The target is the phage tail assembly chaperone from Ralstonia solanacearum.

Target sequence: MSFKIALSETYRAPVEVTLPNEAGEAETSEFTAVFRRCTTTQLTELAEKSPRLVMAEVLAGWDGLVNGDGTAVPVTVDTRAALLEIPQALQALNQSFWTSVSTARAKN

Starting binder sequence: SSLELELKIATKQFKKAIKEMIEGYEESREAGDDSISKELFIKILIYFTKNFMRTYRALAKKMQ

Here is the predicted structure of the unmutated complex.
Amino acid sequence: MSFKIALSETYRAPVEVTLPNEAGEAETSEFTAVFRRCTTTQLTELAEKSPRLVMAEVLAGWDGLVNGDGTAVPVTVDTRAALLEIPQALQALNQSFWTSVSTARAKN
Amino acid sequence: SSLELELKIATKQFKKAIKEMIEGYEESREAGDDSISKELFIKILIYFTKNFMRTYRALAKKMQ
Repeated sequence: MSFKIALSETYRAPVEVTLPNEAGEAETSEFTAVFRRCTTTQLTELAEKSPRLVMAEVLAGWDGLVNGDGTAVPVTVDTRAALLEIPQALQALNQSFWTSVSTARAKN
Repeated sequence: SSLELELKIATKQFKKAIKEMIEGYEESREAGDDSISKELFIKILIYFTKNFMRTYRALAKKMQ
């Protein structure tokens, strides 16, 4: 057992990903991202990085993300890397993150 | 085409995001939460807009 200086280091935020479906119509899916809580100094530094680098630093995990067969996508190094390679997912994650920090209210 | 729809979707989501960020920030300030300064918030807005414009150009290029 080790002593850790525990911070409330993560918080949850909704993510909406909208993609064309098979009929060529917009279809929105939702899941929950788990983001690392950042200081003002860290936010200032992150605001100079690419969206991919920002997510590499702040995305800790997720809930409610599913494969095409409905099974949950586990949080692993490989699935995280794969998620960030999807342009619409990367964009939606960045949108969720920057919206969450900009509202600055107590996060649940 | 699927790329044209992707571009329309991305633009709509960007506009929604900017509106939500501004309204949420204003509400937080009214509630007395000053953890994010105006200067930092403007920097975040500019940053977010620049990233959208980069995405927009990339999608538009693929449609050519």

Nothing here has been tested at the bench: structures and effects on binding alike are computed.

## Step 1: position 28

What does S28N do in the binder's first helix? Predicted affinity stays about the same, and the starting design is kept. S28 only grazes the target's T103, A104 and R105. The longer asparagine forms a hydrogen bond to the backbone of target S102, but this brings no clear advantage.

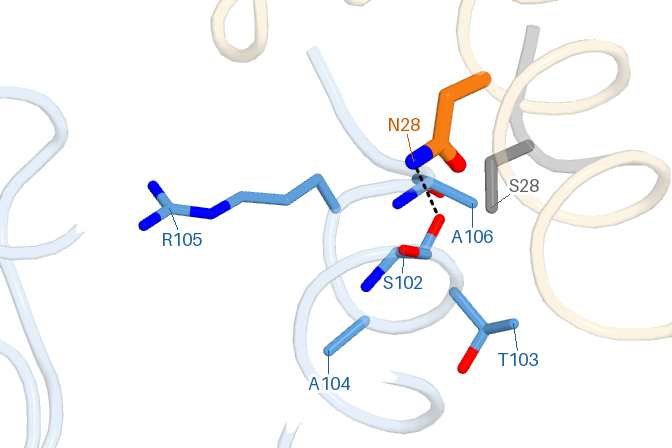
Binder S28N near target residues S102 to A106, with the old side chain gray, the new one orange and the target's residues blue. Here and below, any dashes link polar atoms that lie close in one sampled model; only those that persist from model to model count as bonds in the text.

## Step 2: positions 5 and 17

How does L5R/A17K fare? Predicted affinity falls sharply. In the first helix, L5 lies against target P20, G24 and E25, whereas arginine retains only G24. A17 nestles against target Q95, which lysine merely brushes. Other contacts loosen too, including those of binder K43 with target T44 and A47. Long, charged side chains may suit these sites poorly, though their effects cannot be separated.

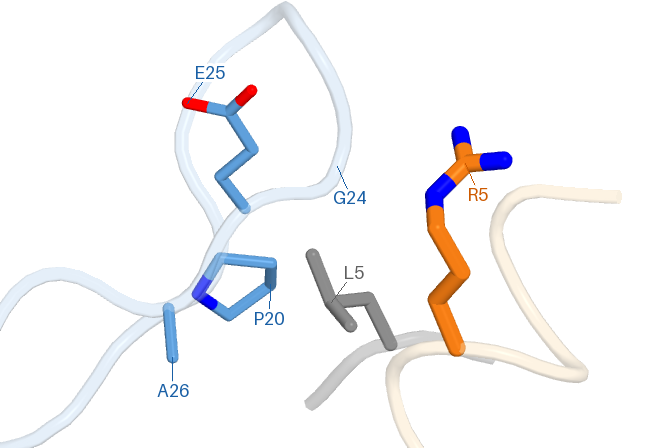
Binder L5R beside target P20, G24, E25 and A26.

## Step 3: positions 16 and 40

What follows from K16N/L40Q? The variant ranks far lower, and its placement on the target becomes uncertain. Binder K16 had a salt bridge to target E16, while L40, in the second helix, rested on target T40, L43 and T44. Removing the charge, making the leucine site polar, or both could be responsible.

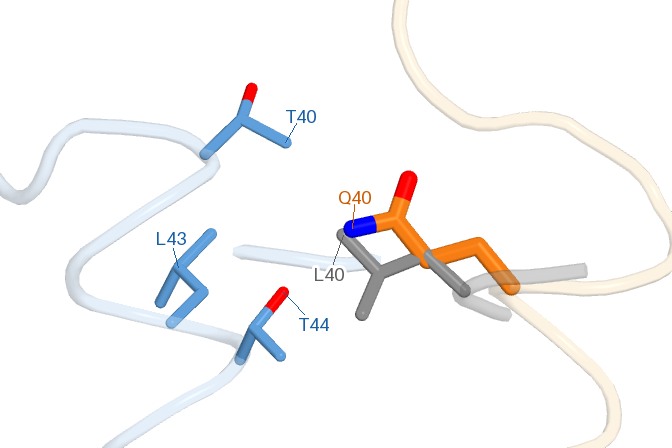
Binder L40Q with target T40, L43 and T44.

## Step 4: positions 6 and 21

How does the complex respond to E6M/M21N? The pair is predicted to destabilize it greatly. In the first helix, E6 contacts target P20 and hydrogen bonds to Q88, but methionine hardly reaches either. M21 covers target W98, T99 and S102; asparagine hydrogen bonds to the last two and leaves the tryptophan. Binder Y47 gains contacts while Q13 loses its hydrogen bonds. The new polar interactions apparently do not repay what is lost.

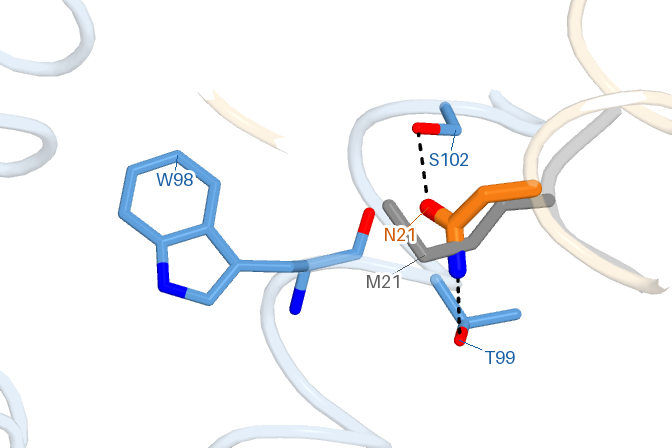
Binder M21N near target W98, T99 and S102.

## Step 5: position 17

What happens with A17L? The predicted effect is strongly negative, and no reliable binding arrangement emerges. The binder's alanine sits directly against target Q95. There is probably too little room for leucine, a reading that also fits the lysine tried in step 2.

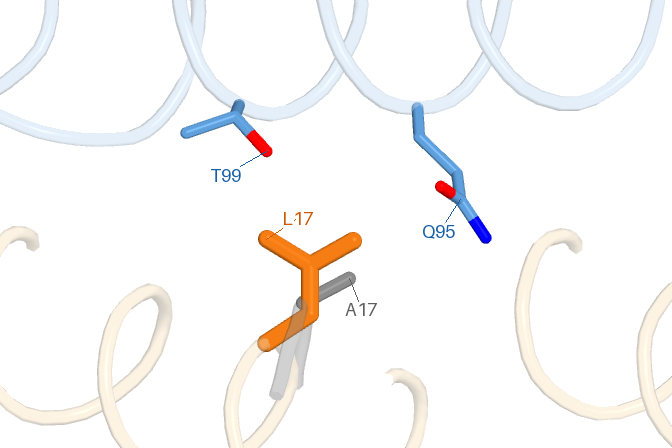
Binder A17L beside target Q95 and T99.

## Step 6: positions 16 and 33

Where does K16L/D33N rank? It comes in far below the best design so far. Leucine gives up the salt bridge to target E16 and finds no lasting partner. In the binder's loop, D33 lay against target R105, while the neutral asparagine only skims K107. Binder L40 and K43 also lose some packing. Both replacements remove a charge near an opposite one, which may explain the drop.

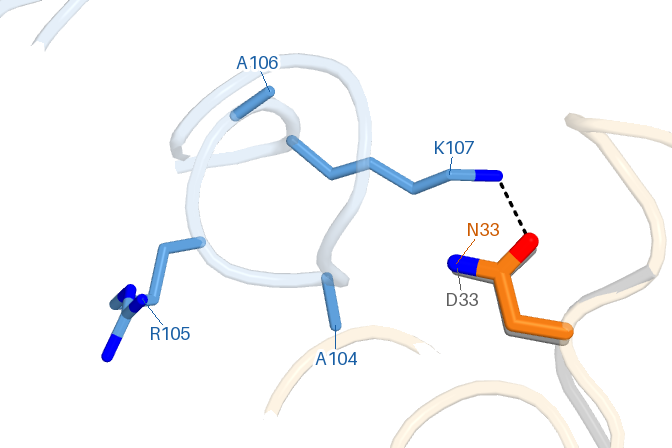
Binder D33N near target A104, R105, A106 and K107.

## Step 7: position 5

What is the effect of L5G? Predicted affinity decreases. With no side chain, glycine cannot keep the leucine's contacts with target P20, G24 and E25. This suggests that nonpolar bulk is useful here, although glycine may also loosen the start of the binder's helix.

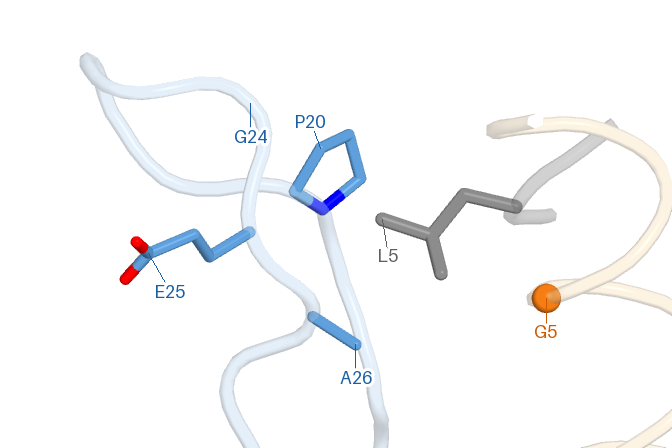
Binder L5G with target P20, G24, E25 and A26.

## Step 8: position 43

How does K43A affect the complex? It is predicted to destabilize it. This lysine in the binder's second helix lays its hydrocarbon stem along target T44 and A47 and pairs its charge with E48. Alanine does neither job, and binder F48 also slips off target W98. Both length and positive charge probably matter.

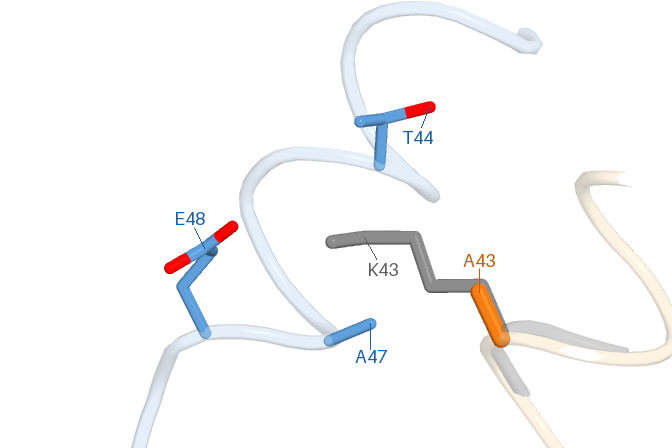
Binder K43A beside target T44, A47 and E48.

## Step 9: position 47

What comes of Y47N? Predicted affinity rises, making this the best design so far. The tyrosine, in the second helix, touched target A47, K49 and W98 and hydrogen bonded to the K49 backbone. Asparagine keeps that bond, adds one to the A47 backbone, and sits against A47 and E48. A compact amide seems well matched to these backbone groups, despite giving up W98 and, elsewhere, the bond from binder Q13 to target Q95.

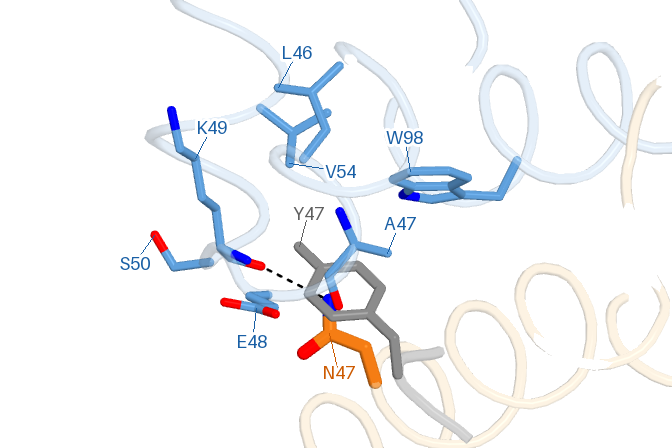
Binder Y47N among target A47, E48, K49 and W98.

## Step 10: positions 20 and 21

With Y47N in place, what does E20D/M21I do? The predicted effect is negative. Aspartate, like the glutamate before it, stays at the fringe of target T99. Isoleucine keeps methionine's contact with target W98 but loses T99, and binder N47 parts from target E48. A branched side chain may span this surface less well than flexible methionine, though aspartate could contribute to the loss.

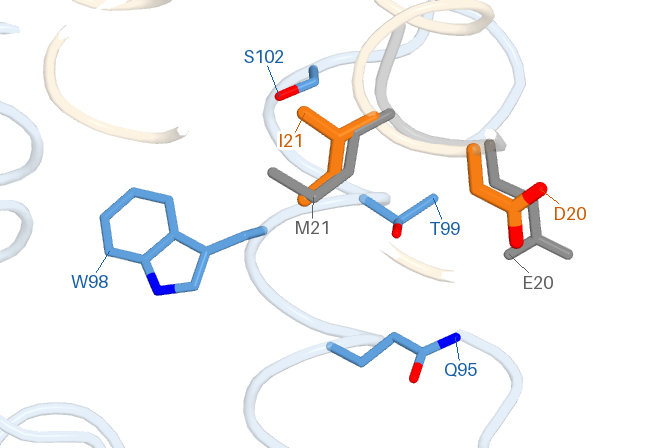
Binder E20D/M21I near target Q95, W98, T99 and S102.

## Step 11: positions 20 and 44

How does E20L/I44L compare? It ranks much lower. L20 now presses on target T99, and L44, in the second helix, adds target A47 to the isoleucine's contact with W98. However, binder N47 loses its packing against target E48 and its bond to the K49 backbone. The different branching at 44 may disturb this neighbor, but neither replacement is tested alone.

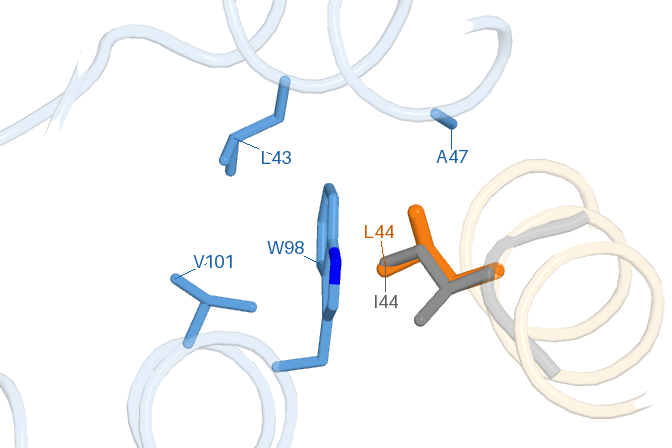
Binder I44L with target L43, A47, W98 and V101.

## Step 12: position 13

What about Q13H? Predicted affinity is essentially unchanged, so glutamine stays. By now this first-helix residue only grazes target E16, T18 and Q95, and histidine is similarly distant from T18 and Q95. Binder L5 and I9 shed some packing without evident cost.

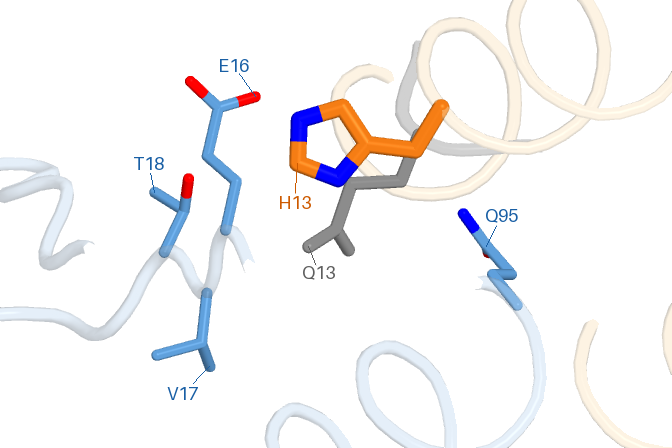
Binder Q13H near target E16, V17, T18 and Q95.

## Step 13: positions 16 and 24

What results from K16R/G24F? Predicted affinity falls steeply, and the binder can no longer be placed with confidence. Arginine preserves the charge that binder K16 offered target E16. Phenylalanine, however, puts a large ring where glycine sat just off target S102 and T103. Crowding is a plausible cause, although arginine cannot be ruled out.

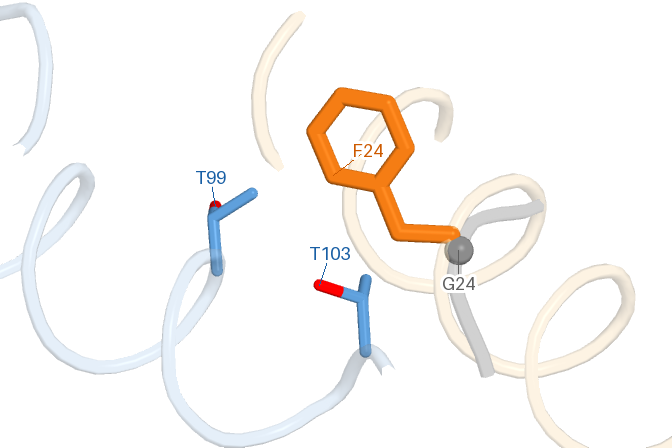
Binder G24F beside target T99 and T103.

## Step 14: positions 21 and 48

How does M21S/F48V turn out? Predicted affinity decreases. Serine trades methionine's packing on target W98 and T99 for a hydrogen bond to T99. In the second helix, valine still reaches target W98 but loses the phenylalanine's contact with Q95. Binder N47 finds new hydrogen bonds while leaving target A47 and E48. Shrinking both side chains probably leaves the surface around the tryptophan less well covered.

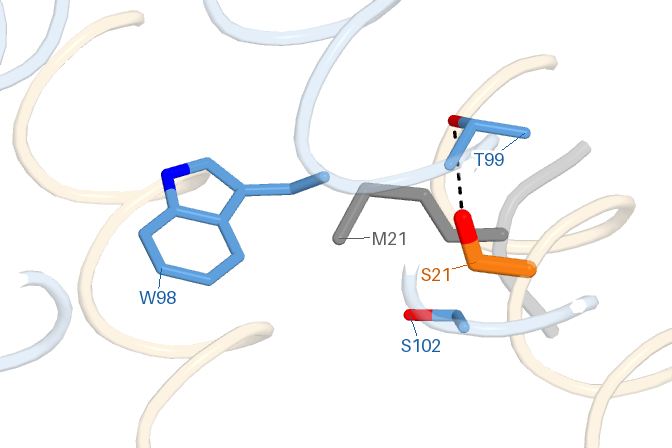
Binder M21S near target W98, T99 and S102.

## Step 15: positions 20 and 28

What does E20I/S28N bring? The pair is predicted to stabilize the complex, and both replacements are carried forward. Isoleucine settles against target T99, whose methyl group offers a nonpolar partner that glutamate scarcely used. N28 bonds to the target's S102 backbone and touches R105. S28N made little difference in step 1, hinting at a role for isoleucine, but that earlier design still had Y47, so the credit stays with the pair.

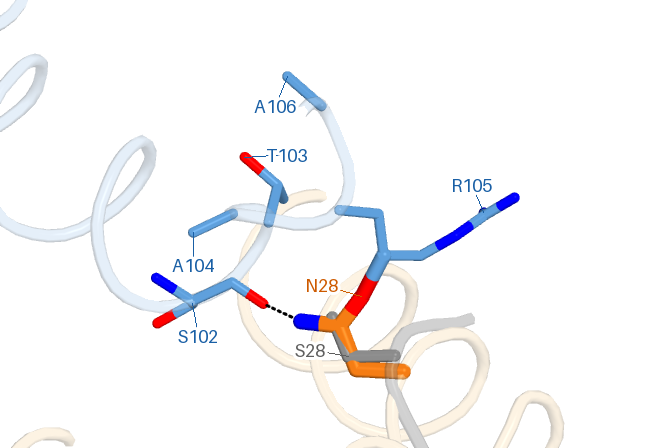
Binder S28N with target S102, T103, A104 and R105.

## Step 16: positions 40 and 41

What happens with L40R/F41Y in the second helix? The predicted effect is severely negative, with no dependable fit to the target. L40 had packed against target L43 and T44, while F41 only brushed S102. As in step 3, a polar residue replaces the leucine, which suggests a preference for nonpolar contact, though both variants carry another change.

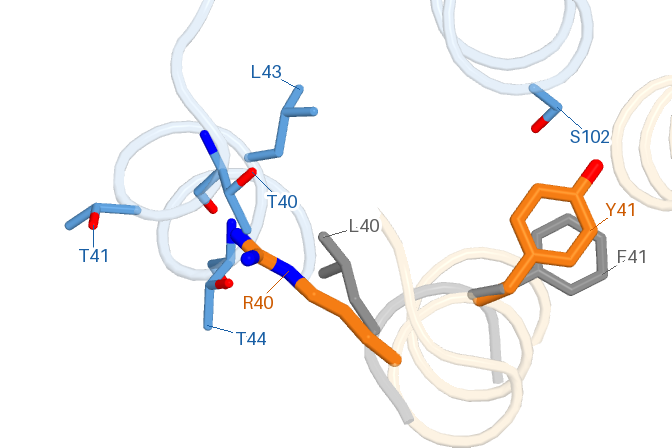
Binder L40R/F41Y, laid onto the earlier design's pose, near target T40, L43, T44 and S102.

## Step 17: position 55

How does T55Y fare? Predicted affinity increases, and this becomes the best design so far. Threonine, late in the second helix, hardly reaches target Q91. Tyrosine extends to both P87 and Q91, and aromatic rings often pack well on proline. Binder E6 also gains contact with target L19. The added surface apparently outweighs losing the binder's K16 salt bridge and its K43 contact with target T44.

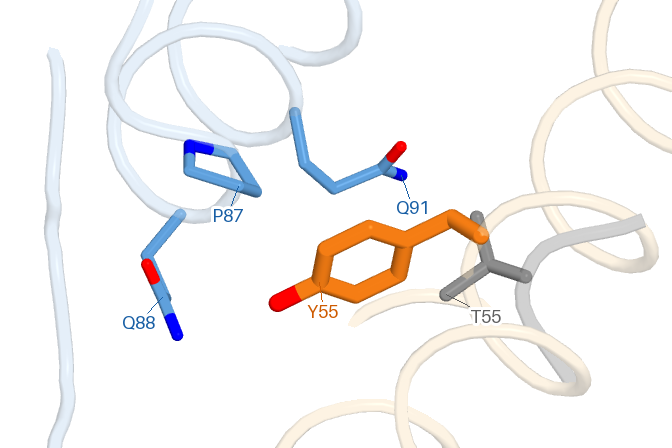
Binder T55Y beside target P87, Q88 and Q91.

## Step 18: position 35

What does S35R do in the binder's loop? The variant ranks about level, and serine is retained. Both residues hydrogen bond to target T40 through the backbone, which may be why the side chain matters little.

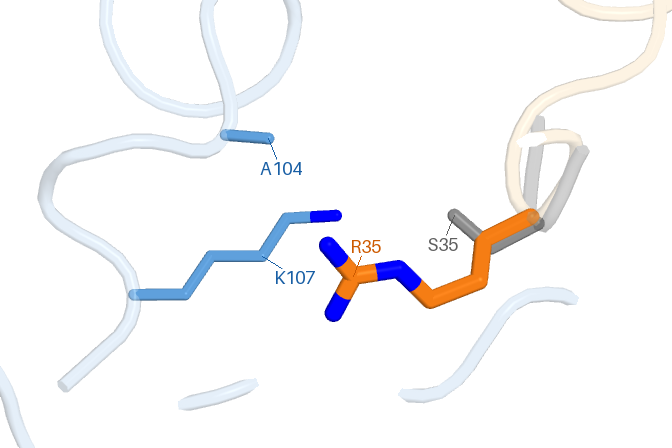
Binder S35R near target A104 and K107.

## Step 19: position 41

What is the effect of F41L? Predicted affinity holds roughly steady, so the replacement is not adopted. The phenylalanine's faint contact with target S102 disappears, while binder Q13 regains its bond to target Q95 and binder K43 returns to target T44. The ring seems to contribute little at the interface.

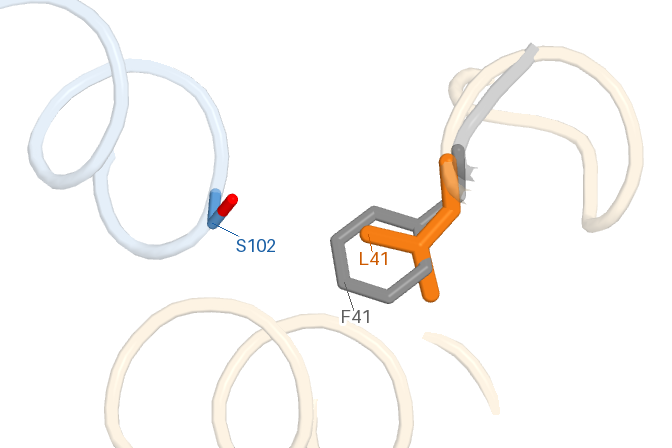
Binder F41L beside target S102.

## What this target wants from a binder

The best design overall comes from step 17 and carries E20I/S28N/Y47N/T55Y. It ranks far above the start, and its interface is predicted with confidence.

Final binder sequence: SSLELELKIATKQFKKAIKIMIEGYEENREAGDDSISKELFIKILINFTKNFMRYYRALAKKMQ

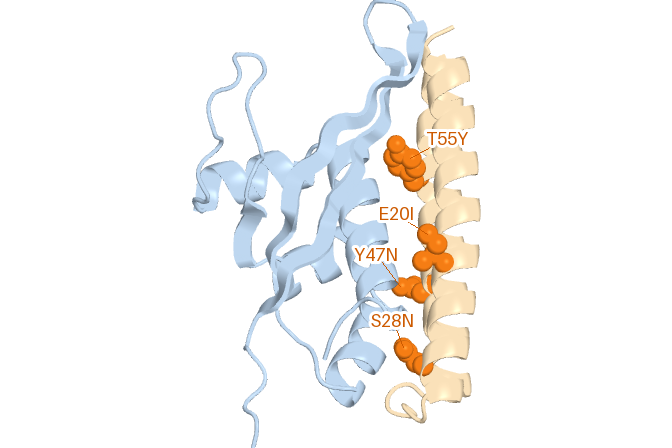
The final complex, with the target pale blue, the binder pale orange and the side chains that differ from the start as orange spheres.

The predictions favor nonpolar cover around target W98, supplied by binder M21, I44 and F48, with I20 on neighboring T99. They also favor keeping binder L40 against target L43 and T44. These preferences rest on paired replacements, so each is tentative. Farther along the interface, binder L5 and I9 pack around target P20, and E6 hydrogen bonds to target Q88.

Single replacements give firmer guidance. The predictions favor a small side chain at binder position 17, leucine over glycine at 5, and a long, positive lysine at 43 facing target E48. They prefer a compact amide at 47, bonding to the backbone of target A47 and K49, and an aromatic ring at 55 reaching target P87 and Q91. Binder positions 13, 35 and 41 tolerate Q13H, S35R and F41L.

The changes to avoid, by these predictions, are adding bulk at binder position 17 and possibly 24, stripping the side chains at 5 or 43, and making 21 or 40 polar. Binder K16 deserves caution: every pair that replaces it ranks far lower, yet the final design does without its salt bridge. An extra hydrogen bond alone does not ensure higher predicted affinity, especially when it comes at the expense of packing.